Side-chain recognition at the edge of a VRR-NUC domain

The surface covered by the binder in this study lay toward the C-terminal end of a VRR-NUC domain-containing protein, where a β-strand turned through a short loop into an α-helix. The binder was a 72-residue miniprotein. Every structure and outcome described here came from computation, and nothing was measured.

Target sequence: MRKRESKLWQRIKKHITKPHLIRVESNTINGIPDINGCWSGKEFWLELKSDKVGYPKLSKWQISWINKRIKHGGIVIICNETLLEKKLKLYRPLSAITDPRLLKPRFSFSFPVQWPAVQRALRVFLRELPAAEARSRDEEQRIGEEIERHLGSVTSQDLEEA

Starting binder: EEEEEEEEEEEEEEYVEDLLMIIRDAMAASGGSGSYEQYYYVNFTPSDIRLLEEFMAEGKIDYILAYVLRDR

Structure prediction before any mutation:
């Protein structure tokens, strides 16, 4: 067990008190995330990382396990403490991970970490419906691209014209 | 059907409020600037963007965005 990840777990356990969180250790199955959680009837797994780099350093086994869980509709959240950037990044991969360096964090918090915001972010992840599976991936992607263009325009107007 | 719409709208309002409160709390840690970099703290999904635009068009978000983006 890496010492920095254990320290991160201690902070999470202390500050993230709404969900039921259990640290899981397995000697027989490779790649299982460190933490199993349940909040308001929604089960999720939480992988803890603490390293210098800005992306989660996932092993081949961790990627394989996460991809399989996501394929079956499970919720996996990655919590990456990046010491060089001094940030805590949260990811919820919705499709198969091919390269962890290409993952974009859903939320990124600068140090000192505001733990109430982190707990609220976890709730947001659990409220996101896997309904993306019920809707076409092509349709969601087209809408996303159109909205991103529109949001970029609104953001520039809001910030630059002020 | 009207009852279902009201419950769905309340859930969407709570979700958007959670997003905006996350941004506010994160900005407090970063020094409180309402710059373009604040969006780096939250990577909005397409669904987020759709809800935010709908709420902005209805006037529900302008007050909250002004609060969140207000310079200090």

Each mutant was built on, and compared with, the best design up to that point, called the parent. Edits always refer to the binder.

Mutant 1. A29Q/V42I changed one residue in binder helix 1 and one in its strand. Neither had definable contacts, because the starting design could not be placed reliably on the target. The predicted verdict was an improved binder, and it became the parent. Q29 hydrogen-bonded to and lay against target Q114, while I42 rested on target F107. A longer polar side chain and a larger hydrophobic one plausibly supplied two anchors, though their contributions were not separated.

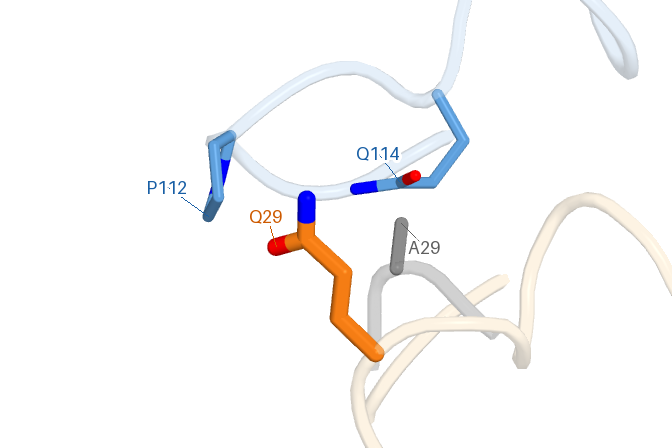
A29Q near target P112 and Q114, with the old side chain gray, the new one orange and target residues blue. Only one of the repeated predictions is pictured each time, with dashes for its possible hydrogen bonds; the description keeps to bonds found in a majority of the models.

Mutant 2. D18L/N43D/S47R altered three contact sites. D18 had formed salt bridges with target R120, R123 and R127, N43 had paired its backbone with target R106, and S47 had hydrogen-bonded to the backbone of target P130. The variant was predicted to bind far worse and was dropped. No dependable complex emerged. Removing an acid from beside three arginines, with no replacement nearby, was a plausible cause, although three edits shared the result.

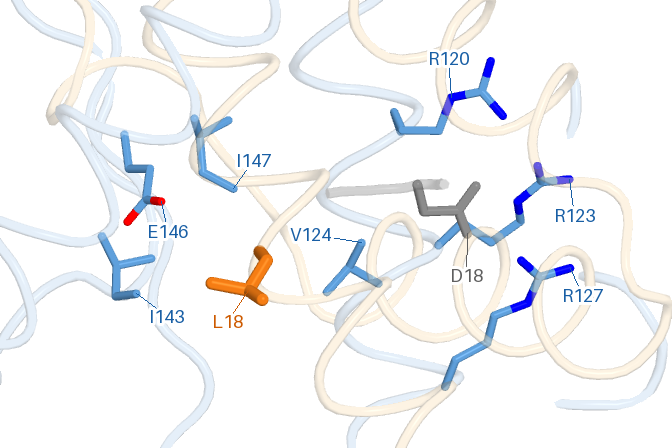
D18L superposed on the parent complex, near target R120, R123, V124 and R127.

Mutant 3. Y40K/M56Y/I61Q replaced a strand tyrosine that had touched target F109 and hydrogen-bonded to target E148, along with two hydrophobic residues that had leaned on target H150. Once these edits were introduced, the modelled interaction weakened sharply, and the parent stayed. The binder lost its defined position. A charged lysine may have suited the F109 ring poorly, or the other edits may have upset packing around H150.

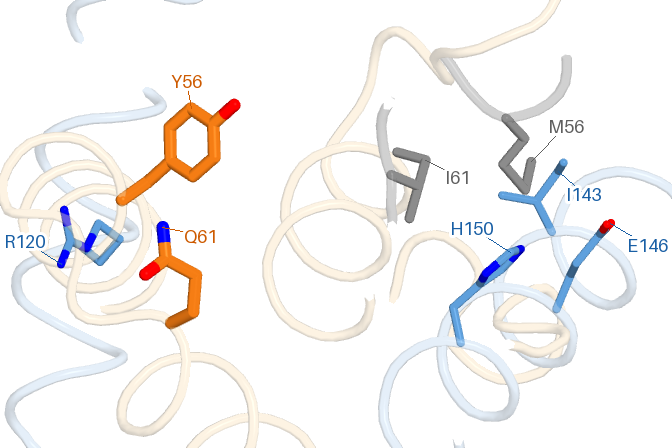
M56Y and I61Q superposed on the parent complex, near target E146 and H150.

Mutant 4. Y36F/D48Q/D62S removed a hydroxyl and two negative charges. Y36 had lain against target E148, D48 in helix 2 had formed a salt bridge with target R106, and D62 had hydrogen-bonded to target H150. Calculation suggested much poorer binding, and the edits were discarded. With no reliable arrangement to inspect, one candidate explanation was D48Q, since a neutral amide can hydrogen-bond to arginine but cannot balance its charge.

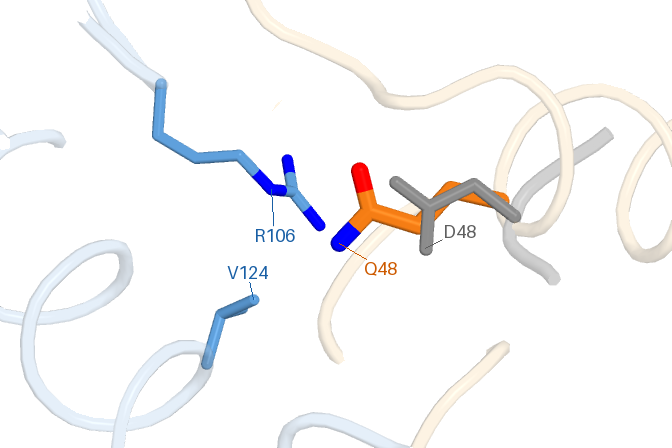
D48Q superposed on the parent complex, with target R106 and V124.

Mutant 5. In Y41D/N43Q/L69V, the first two positions had made backbone hydrogen bonds to target S108 and R106, respectively, while L69 had only grazed the target's tail. The computed verdict was a severely impaired binder, which was set aside. Its placement became uncertain. Backbone bonds do not require a particular side chain, so any harm at position 41 was probably indirect, perhaps through the support tyrosine gave the binder's strand.

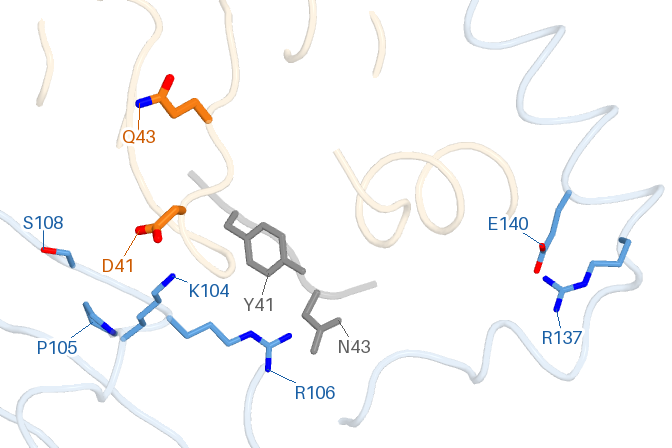
Y41D and N43Q, with target K104, P105, R106 and S108 among the residues drawn.

Mutant 6. E14K/D18L exchanged two acids on helix 1. E14 had paired with target R127, and D18 with target R120, R123 and R127. This variant was expected to bind far worse and was not kept. No convincing complex formed in the model. Two negative charges had gone and a positive one had arrived opposite a row of arginines, making an electrostatic mismatch likely.

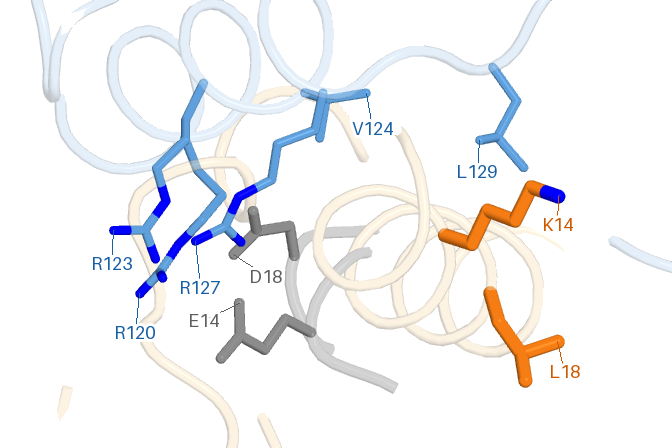
D18L and E14K superposed on the parent complex, near target R120, R123, V124 and R127.

Mutant 7. A26H/S35N/Q38L/E53D was spread across the binder. A26 had touched target F109, the backbone of Q38 had bonded to target S110, and E53 had paired with target R142 and contacted I143. S35 had no lasting partner. With these edits, the predicted interaction weakened greatly, and the parent was retained. The mutant had no settled position. Histidine may have crowded F109, or the shorter acid may have missed R142, but neither idea was tested alone.

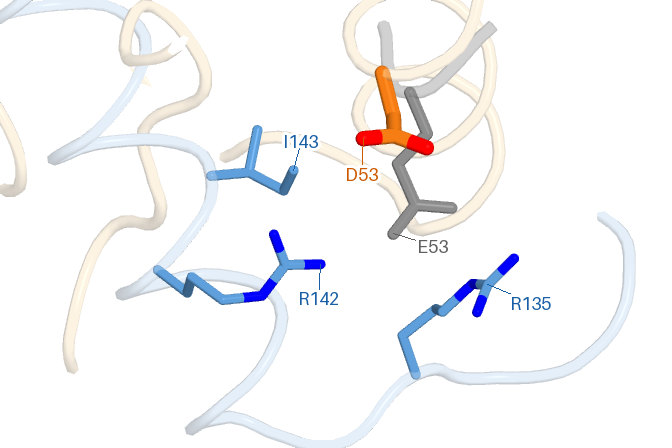
E53D superposed on the parent complex, near target R135, R142 and I143.

Mutant 8. Y41V/F44Y/I61H revisited the strand residue paired with target S108 and the loop residue resting on target H150. F44 had merely brushed target E140 and G144. The model pointed to much poorer binding, so nothing was carried forward. Again the binder could not be placed. Valine favors β-strands, so strand preference could not account for both this result and that of Y41D. Loss of the aromatic ring was a possibility common to both.

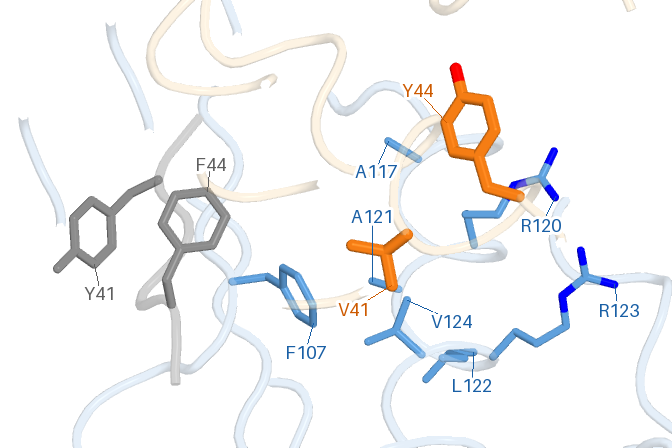
Y41V and F44Y superposed on the parent complex, with target F107, R120 and V124 among the residues drawn.

Mutant 9. E14K/E37S reversed the charge that had paired with target R127 and changed a loop glutamate with no persistent target contact. The prediction was a heavily impaired binder, and it was rejected. No trustworthy complex remained. Because only E14 had engaged the target, its lost salt bridge was the more direct explanation, probably compounded by repulsion between lysine and arginine.

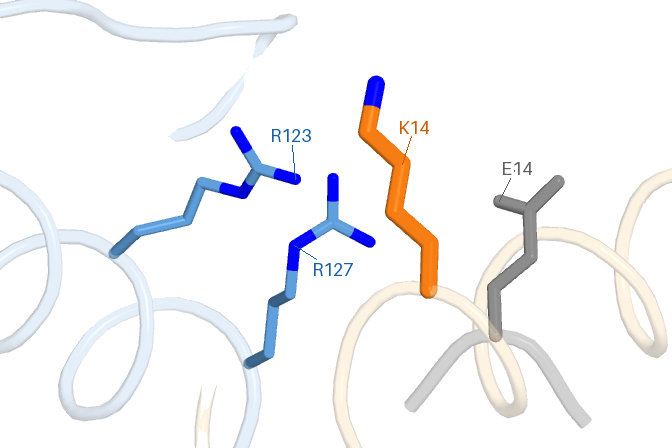
E14K beside target R123 and R127.

Mutant 10. Y15W/I22V/Y41N altered both helix 1 and the strand. Y15 had hydrogen-bonded to target R106 and lain across V124, R127 and E128. I22 had nestled among target F107, F109, R120, A121 and V124, and Y41 had paired with target S108. The variant was predicted to bind far worse and was abandoned. It found no reliable position. Tryptophan lacked the tyrosine hydroxyl, valine offered less hydrophobic bulk, and position 41 again lost its ring. Any of these could have mattered.

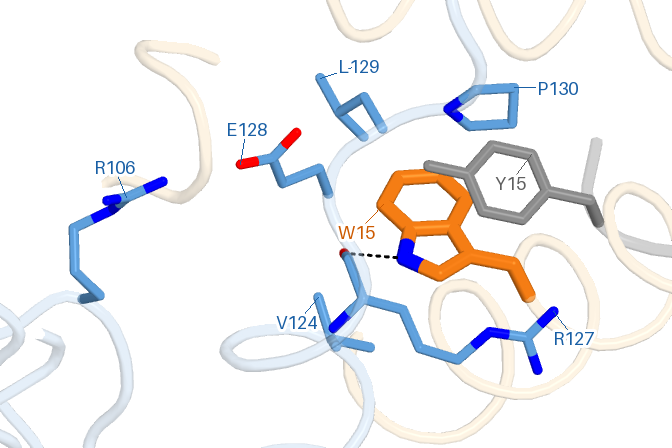
Y15W near target R106, V124, R127 and E128.

Mutant 11. E14D/M21L/A28D/R50F shortened the acid paired with target R127 and replaced the methionine lying on target R120. A28 had only skimmed target Q114, and R50 target L129 and R135. After these changes, the computed interaction weakened drastically, and the parent stood. The complex was left undefined. Aspartate kept the charge at position 14, so reach may have mattered too, though the accompanying edits left that uncertain.

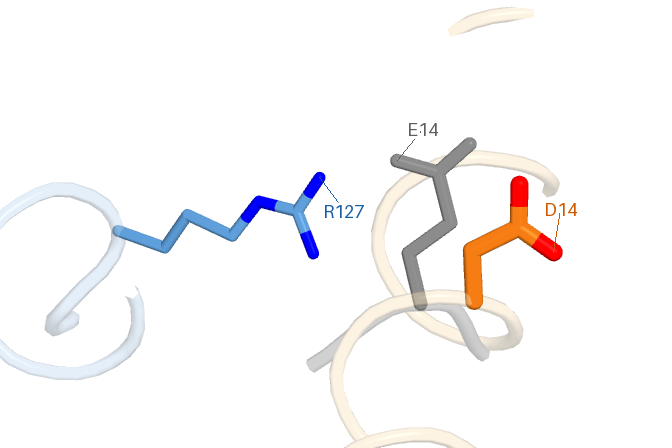
E14D superposed on the parent complex, beside target R127.

Mutant 12. N43D/S47R/I49R changed the loop after the strand and the start of helix 2. N43 had paired with target R106, S47 had bonded to the backbone of target P130, and I49 had touched target R135. Calculation suggested better binding, and this became the parent. The binder shifted on the target. D43 kept the backbone pairing and added a salt bridge to target K104, R47 lay on target L129, and R49 paired with target E148 and touched I147. Elsewhere, binder D25 gained a salt bridge to target R120, while binder E53 left I143. Better charge matching probably helped. N43D and S47R had also appeared in mutant 2, so that loss depended on the presence of D18L, the absence of I49R, or both.

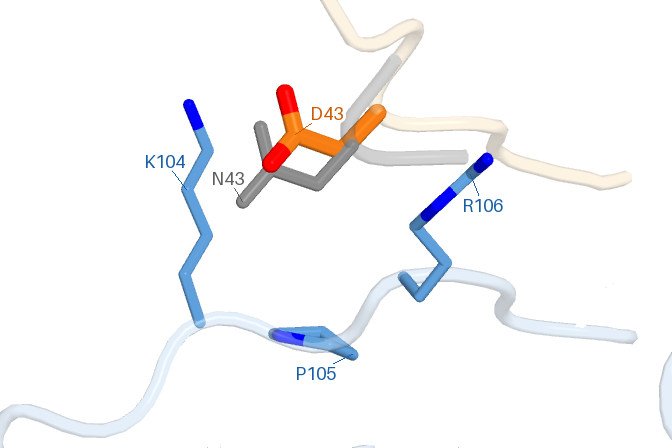
N43D with the parent superposed, near target K104, P105 and R106.

Mutant 13. Q38H/Y40T replaced a loop residue whose backbone had bonded to target S110 and the strand tyrosine resting on target F109. The predicted verdict was an improved binder, and both edits were kept. H38 and T40 preserved those contacts, but the binder moved again. Its I22 reached target A117 and its D18 settled against R120, while D25 lost target P116 and R120, and A26 lost F109. Threonine, compact, uncharged and suited to strands, may have allowed this adjustment, though its effect was not separated from that of histidine.

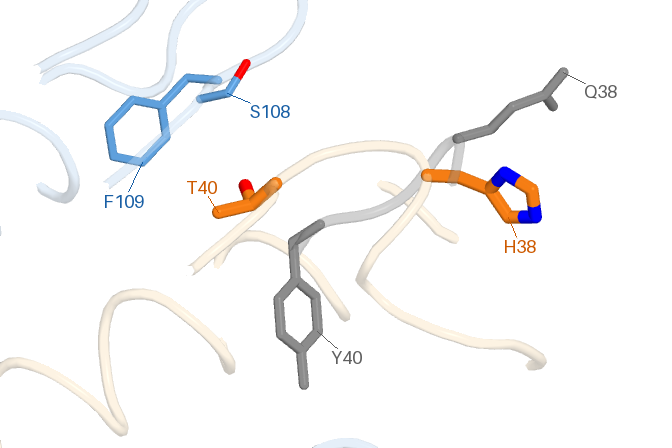
Y40T and Q38H with the parent superposed, near target S108 and F109.

Mutant 14. D18L/M21D/D25I/A26G rearranged the contact face of helix 1. D18 had formed salt bridges with target R120 and R123, M21 had lain on R120, and D25 had just reached target P116 and A117. A26 no longer had a steady partner. The variant was predicted to bind better and became the parent. After another shift, L18 lay against target R120, R123 and V124, D21 formed a salt bridge to R120, and I25 covered target Q114, P116 and A117. G26 made no regular contact, and binder Y39 settled on target S110 as H38 lost its bond there. Unlike in mutants 2 and 6, D18L came with a replacement acid one helical turn away. This probably kept R120 paired while leucine covered V124 and the aliphatic stems of the arginines, although the parent had also changed in the meantime.

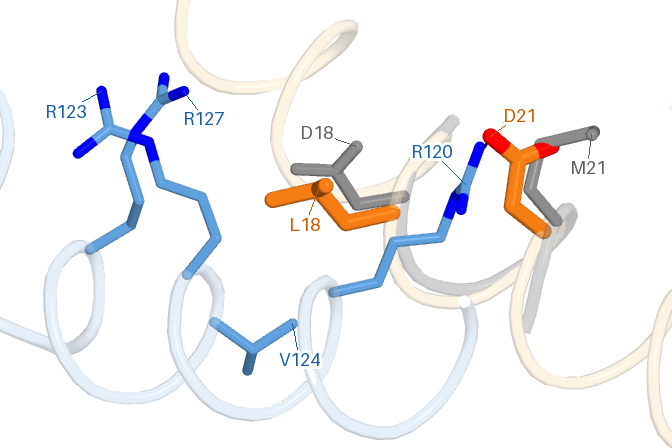
D18L and M21D with the parent superposed, near target R120, R123, V124 and R127.

Mutant 15. K60R/R70A changed a loop residue and one in helix 3, neither in sustained contact with the target. Once they were introduced, the modelled interaction weakened, and they were not adopted. The new side chains also stayed clear of the target, but binder Y39 no longer packed against target S110. Direct contacts did not explain how these edits acted.

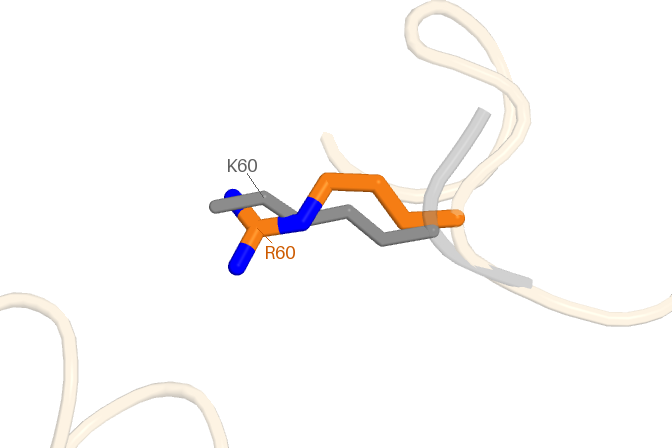
K60R, with no target residue close enough to be drawn.

Mutant 16. L20A/Y63D removed large side chains from helices 1 and 3, neither of which had touched the target consistently. Calculation suggested far poorer binding, and the parent was retained. The mutant could not be placed reliably. No lost contact accounted for this, but the two residues may have supported the binder's own fold.

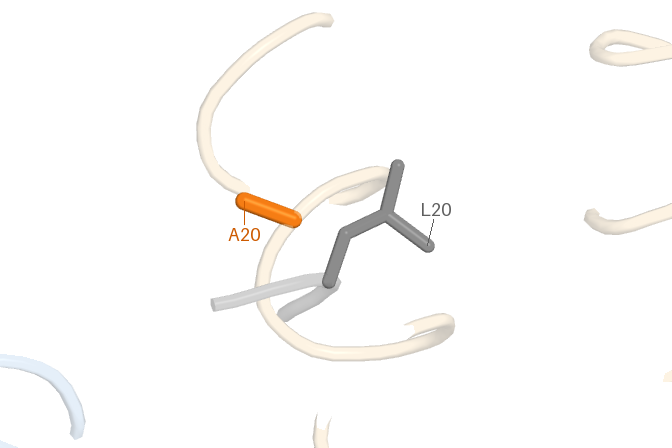
L20A superposed on the parent complex, with no target residue close enough to be drawn.

The best design was mutant 14, which accumulated the edits of mutants 1, 12, 13 and 14. It was predicted to bind far better than the starting design, with a confidently modelled interface.

Final binder: EEEEEEEEEEEEEEYVELLLDIIRIGMAQSGGSGSYEHYTYIDFTPRDRRLLEEFMAEGKIDYILAYVLRDR

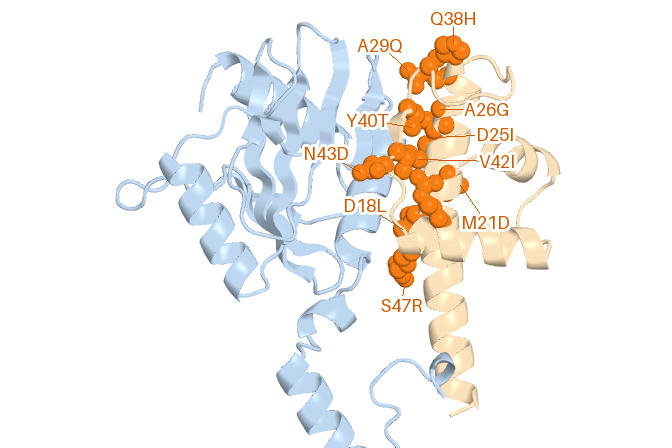
The final complex, with the target pale blue, the binder pale orange and side chains that differ from the start shown as orange spheres.

The predictions favored a binder that laid a helix over the target's hydrophobic patch and paired a strand with its exposed edge. On the helix, aliphatic L18, L19, I22 and I25 together covered target F107, F109, P116, A117, A121 and V124. Binder Y15 lay on target V124 and R127 and hydrogen-bonded to R106, while Q29 bonded to the backbone of target P112. Along the edge, binder positions 39, 41 and 43 made backbone bonds to target S110, S108 and R106, with compact T40 on F109 and hydrophobic I42 on F107.

Around that patch, the models favored acids facing arginines: binder E14 at target R127, D21 at R120 and D48 at R106. The added salt bridges of D43 and R49 did not persist in the final interface. Changes to avoid, each seen only alongside other edits, were reversing or shortening E14, neutralizing D48, removing the acid at 18 without a nearby replacement, replacing Y41, and stripping large side chains that may hold the binder together.